# Shaping an antibody Fv against a manganese transport regulator

Our target was the manganese transport regulator from Bacillales: MKHVIPISSKRYILEIYLLQEAHGHATISGIAKVLRVTVSAASKMAGKLKTDGYIHFQPYGTVTLTKAGLEIAKKLFQDHQVLMEFYQIIGVEEKLIKKKVREVEMHIGTEVVFKIKSFIENHKKNA

We started from this antibody Fv: VH: QVQLVQSGAEVKKPGASVKVSCKASGYTFDYASINWMRQAPGQGLEWMGWIYYYSDDTKYADKFQGRVTFTLDTSISTAYMELSRLRSDDTAVYYCARPVFDGGIPFAYWGQGTLVTVSS VL: DVVMTQSPLSLPVTLGQPASISCRSSQSLEDSDGNSRLHWYLQKPGQSPQLLIYKVSNRYSGVPDRFSGSGSGTDFTLKISRVEAEDVGVYYCMQTIEETSTFGQGTKLEIK

The two are predicted to dock like this:
Amino acid sequence: MKHVIPISSKRYILEIYLLQEAHGHATISGIAKVLRVTVSAASKMAGKLKTDGYIHFQPYGTVTLTKAGLEIAKKLFQDHQVLMEFYQIIGVEEKLIKKKVREVEMHIGTEVVFKIKSFIENHKKNA
Amino acid sequence: QVQLVQSGAEVKKPGASVKVSCKASGYTFDYASINWMRQAPGQGLEWMGWIYYYSDDTKYADKFQGRVTFTLDTSISTAYMELSRLRSDDTAVYYCARPVFDGGIPFAYWGQGTLVTVSS
Amino acid sequence: DVVMTQSPLSLPVTLGQPASISCRSSQSLEDSDGNSRLHWYLQKPGQSPQLLIYKVSNRYSGVPDRFSGSGSGTDFTLKISRVEAEDVGVYYCMQTIEETSTFGQGTKLEIK
Repeated sequence: MKHVIPISSKRYILEIYLLQEAHGHATISGIAKVLRVTVSAASKMAGKLKTDGYIHFQPYGTVTLTKAGLEIAKKLFQDHQVLMEFYQIIGVEEKLIKKKVREVEMHIGTEVVFKIKSFIENHKKNA
Repeated sequence: QVQLVQSGAEVKKPGASVKVSCKASGYTFDYASINWMRQAPGQGLEWMGWIYYYSDDTKYADKFQGRVTFTLDTSISTAYMELSRLRSDDTAVYYCARPVFDGGIPFAYWGQGTLVTVSS
Repeated sequence: DVVMTQSPLSLPVTLGQPASISCRSSQSLEDSDGNSRLHWYLQKPGQSPQLLIYKVSNRYSGVPDRFSGSGSGTDFTLKISRVEAEDVGVYYCMQTIEETSTFGQGTKLEIK
């Protein structure tokens, strides 16, 4: 049961990681802005992620990933990068790639992303 | 090997605008923000803000809000800082910098700086 | 904004001797994981700033082990165990606890 991470939790974990790496910190207001949710909603989800052991969080303070949270975030980011490269290879308009990857990345499933990665590697060998 | 290469020195009159470029060599600023700092002669460093490609977002320090604009041209891996309505106290070396995308290491890569001189 | 105050502002040092630079913040730099978001930079004459220490005590790649950082909360220290000629320049502390970043006013290290 605890091995199944809700999609909404995955979205937050990935976005916290990206903000942390892009700016050196993540805040509740920054998370709310990127996800286009209210500060109240972001704070509530951060409380859940803290309880689930994926983040350190203080009200009105910074958000940091735990070791467990970071492991999940890095895997999600790897999958994100595979999908970005795949959409580029299949000729999706460059200006749309980021949006289209975000629409599917939490739903597509790790098994499918693994197959896509294999396809990319074979495509590079045959190019 | 990340390198940030900035455009050359500029001399401007008060009231004009300046646009400084910052080109990333090799691979791009996909997921790291580009930060801008300046340093007036004999003075300390001052943070101006950042631009972040992934979220299409910018942050400007309050002092510069309304006068500075950050833009990106991802096709040539180049960031731009434009400062308008220049005053003599805008004379400074302007720097771009970015973090390392791993471990939250801030402003590890810096451009060489661009001297902007504002004089009548 | 978080105000960063360095002391001393001018630091003449004899080659081979230790040096110590203090940085104080107007509010706690401690984040939610207990680490403080305080970093140290060196600007050598005529050069861009270079990162020395991040998150209080972590040496950046290529930084000699004679540089060390310590502190917590609002009080932080950069130490150089044995000053070398190449260490001449202006040292800055910088914080990233908020959406904005601020630098200390700088400490000019000179060889006597």

Numbering is sequential along each chain. Binder residues carry VH or VL, and unlabelled residues belong to the target. Every structure and outcome here came from computation, with nothing measured.

The site centred on the helix bearing Leu18, Glu21, Ala22 and His23. The VH loops surrounded it and reached toward Lys33, Phe77 and Lys98, while VL met the loop at Gly24 and His25 and the strands around Thr62.

## The central helix and the neighbouring strands

In trial 1, VL Ile97 to Ser, binding probably persisted unchanged, and we kept the starting design. Both side chains only grazed Thr62, so there may have been little to lose.

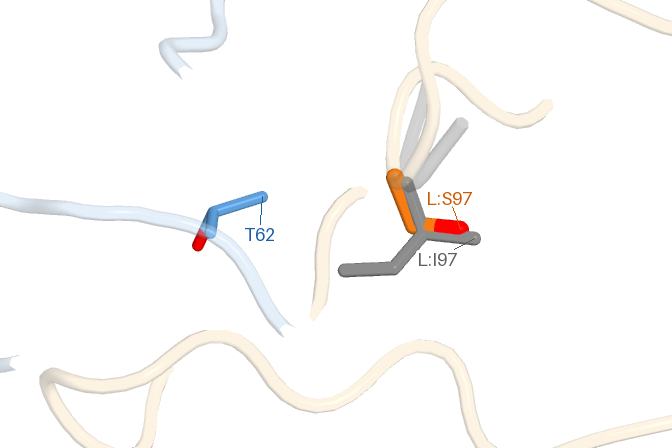
VL Ile97 to Ser beside Thr62, with the old side chain gray, the new one orange and target residues blue. The close-ups each come from a single predicted structure, whose polar contacts are dashed; the text follows the consensus of the predictions, so the two can differ.

Trial 2, VH Ala32 to Val, had a favorable predicted effect and became the running best. Alanine had brushed Ala22, and valine brushed Glu21 too. Such faint contacts hardly explain the gain.

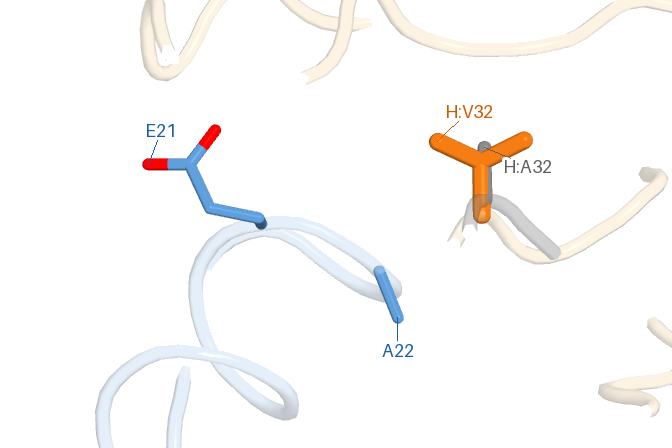
VH Ala32 to Val, with Glu21 and Ala22.

Trial 3 combined VH Tyr52 to Val with VL Ser32 to Glu. The modelled hold was neither tighter nor looser, so we kept neither edit. Valine retained packing on Ala22 but lost His23. Glutamate gave up serine's hydrogen bonds to His56, Thr62 and Thr64 and rested against Gln58. The contacts leave this tolerance unexplained.

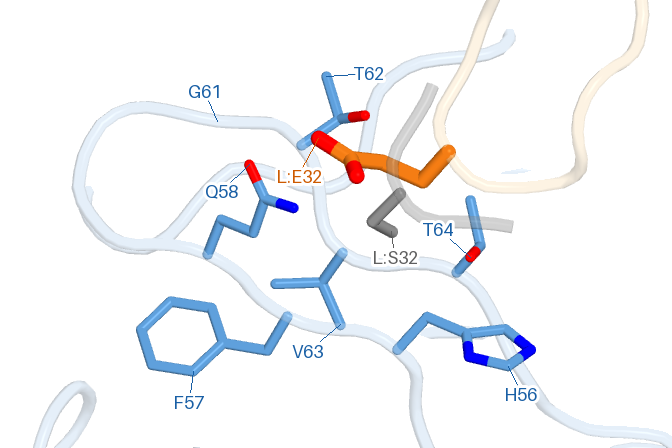
VL Ser32 to Glu, with His56, Gln58, Thr62 and Thr64.

## The flanks at Val34 and Thr64

Trial 4, VH Asp57 to Tyr with VL Asp33 to Gly, was likely an improvement, and both edits went forward. Tyrosine traded a salt bridge to Lys33 for packing against Gly30, Lys33 and Val34. Glycine lost packing on Thr64 but kept the backbone hydrogen bond. An aromatic ring plausibly suits valine and lysine's hydrocarbon stem, though this trial could not apportion the credit.

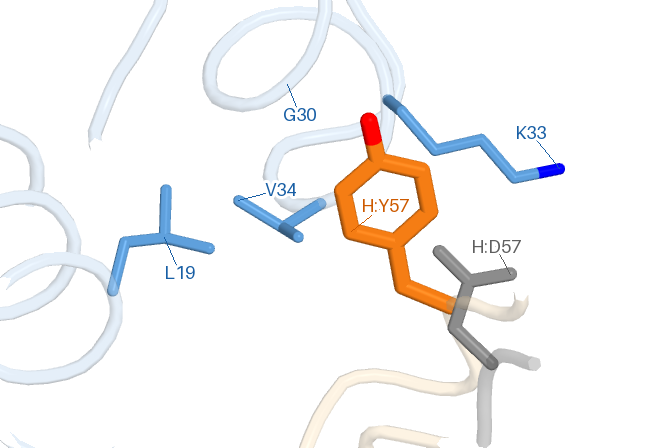
VH Asp57 to Tyr, with Gly30, Lys33 and Val34.

In trial 5, the binder bearing VL Gly33 to Asp and VL Arg37 to Gln was predicted to perform like the running best, which stayed. Aspartate packed against Thr64 again. Glutamine preserved the hydrogen bond to the Gly24 backbone and added packing there and on His25, while VH Tyr31 left Phe77 and His80. Gains and losses may have cancelled.

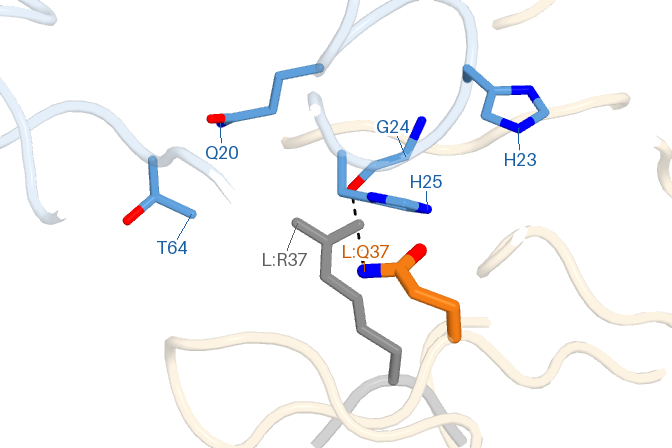
VL Arg37 to Gln, with Gly24 and His25.

In trial 6, the form with VH Ser55 to Thr and VH Tyr57 to Asp did worse in the prediction than the running best and was dropped. Threonine lay against Val34, as serine had. Aspartate recovered the Lys33 salt bridge but surrendered the ring's contacts with Gly30 and Val34.

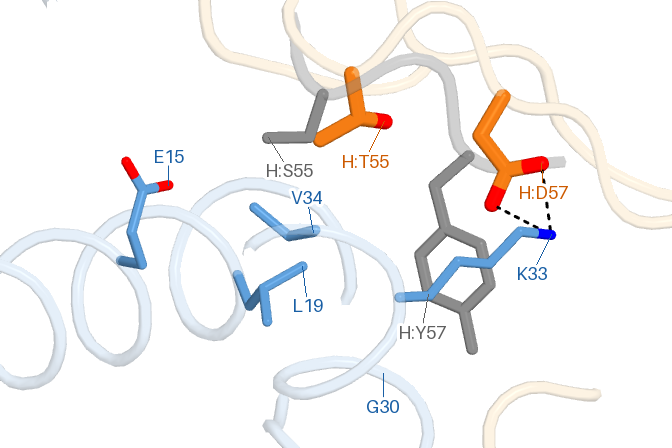
VH Tyr57 to Asp and VH Ser55 to Thr, with Gly30, Lys33 and Val34.

For trial 7, VH Tyr57 to Asp with VL Gly33 to Asn, binding probably deteriorated, and neither edit stayed. Asparagine hydrogen-bonded to His56 and Thr64, while aspartate again exchanged packing for a salt bridge. Two setbacks sharing that reversal suggested that covering this patch mattered more than pairing charges, although neither isolated it.

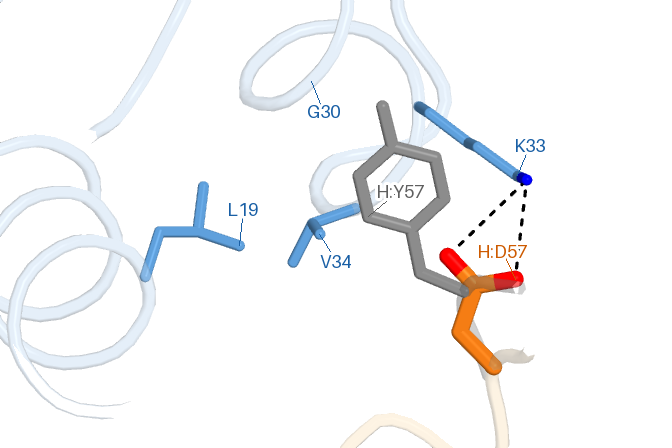
VH Tyr57 to Asp, with Leu19, Gly30, Lys33 and Val34.

## The third VH loop and Glu21

Trial 8, VH Gly104 to Lys with VL Asp31 to Asn, was computed to be unfavorable and was discarded. Glycine had skimmed Gln20 and Glu21, whereas lysine found no lasting partner. Asparagine kept contact with Thr62 but lost Thr64. Either edit could have been responsible.

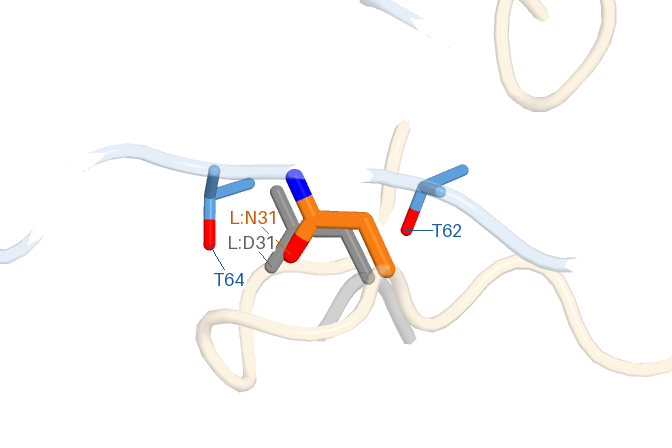
VL Asp31 to Asn, with Thr62 and Thr64.

Trial 9 changed VH Asp102 to Gly. The predicted hold was about the same, so aspartate stayed. Glycine removed a negative charge near Glu21 and preserved the backbone hydrogen bond to it, suggesting that the repulsion had cost little.

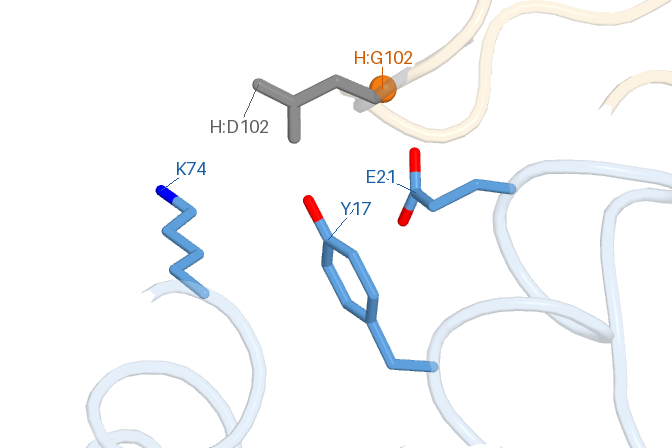
VH Asp102 to Gly, with Tyr17, Glu21 and Lys74.

Trial 10, VH Phe101 to Met, was likely a wash and was not adopted. Methionine still packed against Glu21 and Phe77 but lost Tyr17 and Leu18. Apparently a flexible hydrophobic side chain could stand in for the ring.

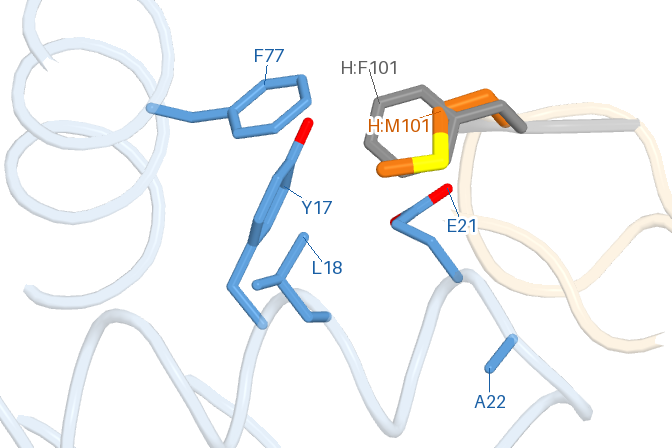
VH Phe101 to Met, with Tyr17, Leu18, Glu21 and Phe77.

In trial 11, the binder bearing VH Val100 to Asn and VH Phe101 to Met outperformed the running best in the prediction and replaced it. Valine had only grazed Glu21, and asparagine made no stable contact, but the binder shifted on the target. Methionine now lay against Leu18, Glu21 and Ala22. VH Val32 reached Phe77 as VH Tyr31 left Phe77 and His80, and His23 gained a hydrogen bond from VH Asn35 and packing from VH Trp47. Since methionine alone had been neutral, asparagine probably helped indirectly, by itself or together with it.

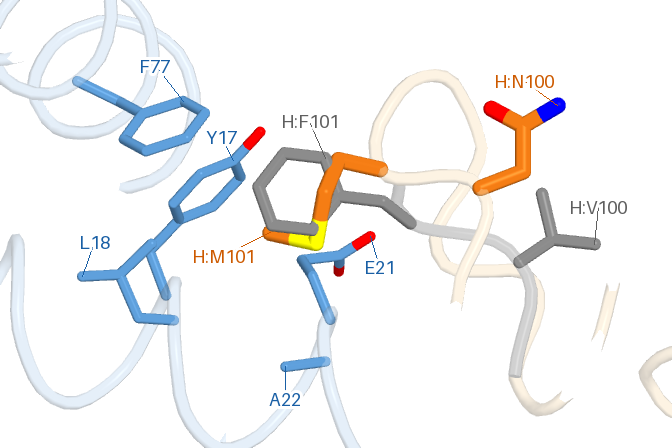
VH Phe101 to Met and VH Val100 to Asn, with Leu18, Glu21, Ala22 and Phe77.

## Around Lys98 and His23

In trial 12, the form with VH Tyr53 to Glu and VH Ser55 to Thr was modelled as worse than the running best and was set aside. Glutamate replaced tyrosine's packing and backbone hydrogen bond at Lys98 with a salt bridge. Threonine kept Val34 but lost serine's hydrogen bonds to Glu15 and Arg36. The binder moved, undoing the newly gained His23 contacts.

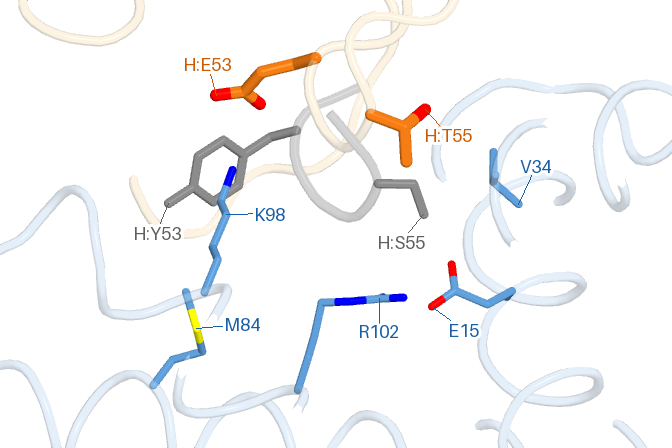
VH Ser55 to Thr and VH Tyr53 to Glu, with Glu15, Val34 and Lys98.

For trial 13, VL Glu99 to Arg with VL Ser101 to Gly, binding probably deteriorated sharply, and both edits were dropped. Glutamate had packed on His25 and bonded through its backbone to His23 and His25, while serine had hydrogen-bonded to His23. The variant could not be placed reliably, so blaming either the charge reversal or the missing hydroxyl would be guesswork.

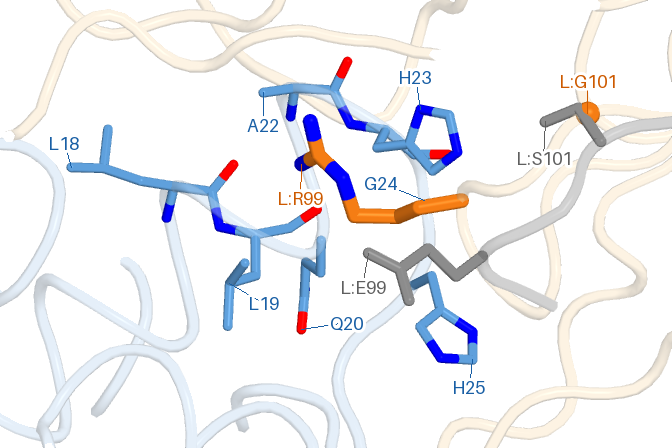
VL Glu99 to Arg and VL Ser101 to Gly, laid onto the earlier design's pose beside His23 and His25.

Trial 14, VH Met101 to Asp, had a strongly unfavorable predicted effect, so methionine stayed. Packing against Leu18, Glu21 and Ala22 dwindled to a faint touch on Glu21, and the binder shifted, pulling VH Asn35 and VH Trp47 off His23. A short, negative side chain was presumably ill suited to hydrophobic surface beside a glutamate.

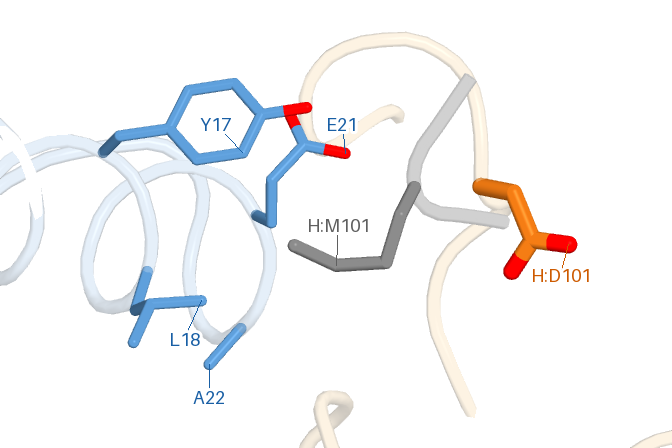
VH Met101 to Asp, with Tyr17, Leu18, Glu21 and Ala22.

## The second VH loop

Trial 15 changed VH Tyr53 to Glu alone. The predicted hold was looser, and tyrosine stayed. Where tyrosine had engaged Lys98, glutamate found no consistent contact, and the binder again slid out of those His23 interactions. An opposite charge was evidently no substitute for the ring.

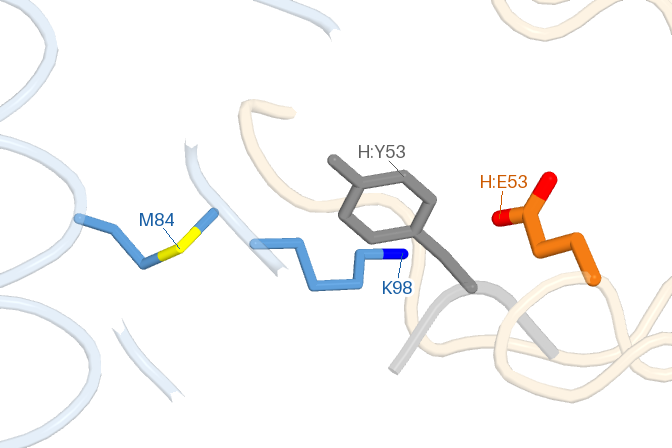
VH Tyr53 to Glu, with Met84 and Lys98.

Trial 16, VH Asn35 to Ser with VH Tyr57 to Arg, was likely a setback and was not kept. The shorter serine lost the hydrogen bond to His23. Arginine retained Val34 but lost Lys33, perhaps through charge repulsion. Their separate costs remained unknown.

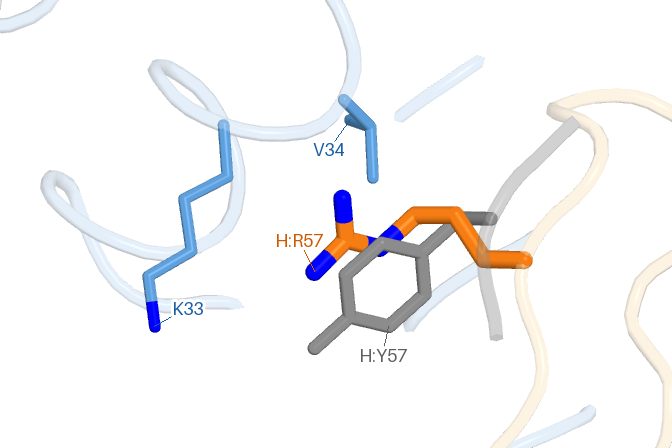
VH Tyr57 to Arg, with Lys33 and Val34.

In trial 17, the binder bearing VH Tyr53 to Val was predicted to underperform the running best, which stood. Valine scarcely reached Lys98, the backbone hydrogen bond disappeared, and another shift cost the same His23 contacts. With both glutamate and valine falling short, tyrosine's reach and broad face seemed to matter.

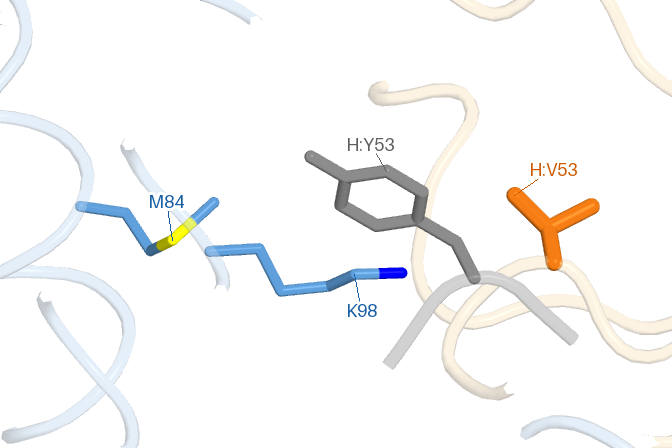
VH Tyr53 to Val, with Met84 and Lys98.

## The whole interface

The overall best came from trial 11 and was predicted to bind far better than the start. It carried VH Ala32 to Val, VH Asp57 to Tyr, VH Val100 to Asn, VH Phe101 to Met and VL Asp33 to Gly.

Its sequence was: VH: QVQLVQSGAEVKKPGASVKVSCKASGYTFDYVSINWMRQAPGQGLEWMGWIYYYSDYTKYADKFQGRVTFTLDTSISTAYMELSRLRSDDTAVYYCARPNMDGGIPFAYWGQGTLVTVSS VL: DVVMTQSPLSLPVTLGQPASISCRSSQSLEDSGGNSRLHWYLQKPGQSPQLLIYKVSNRYSGVPDRFSGSGSGTDFTLKISRVEAEDVGVYYCMQTIEETSTFGQGTKLEIK

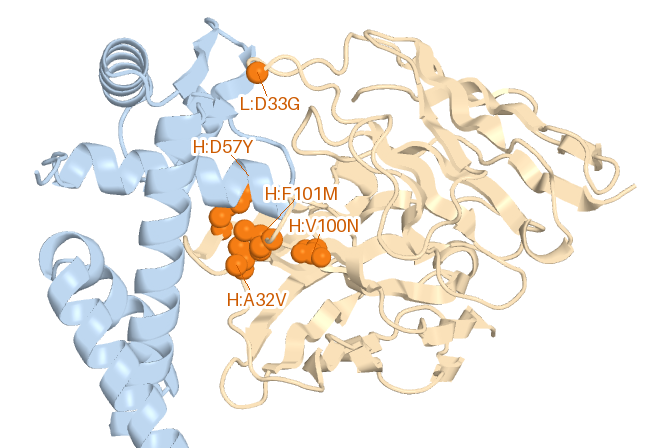
The final complex, with the target pale blue, the binder pale orange and side chains that differ from the start as orange spheres.

So what does this target want? The predictions favored a hydrophobic side chain at VH 101 against Leu18, Glu21 and Ala22, best as methionine accompanied by VH Asn100, along with valine at VH 32. They favored tyrosine at VH 53 against Lys98 and, on evidence from paired edits, at VH 57 against Lys33 and Val34.

The favored pose also surrounded His23 with aromatic packing from VH Trp47, VH Trp50 and VH Phe107, and hydrogen bonds from VH Asn35, VL Ser101 and the VL Glu99 backbone. VH Tyr54 made broad contacts around Leu18 and Arg102, though it was never edited.

The predictions tolerated smaller residues at VL 97 and VH 102. They argued against aspartate at VH 101, against disturbing the partners of His23, and against trading the tyrosines at VH 53 and VH 57 for acids merely because a target lysine lay nearby.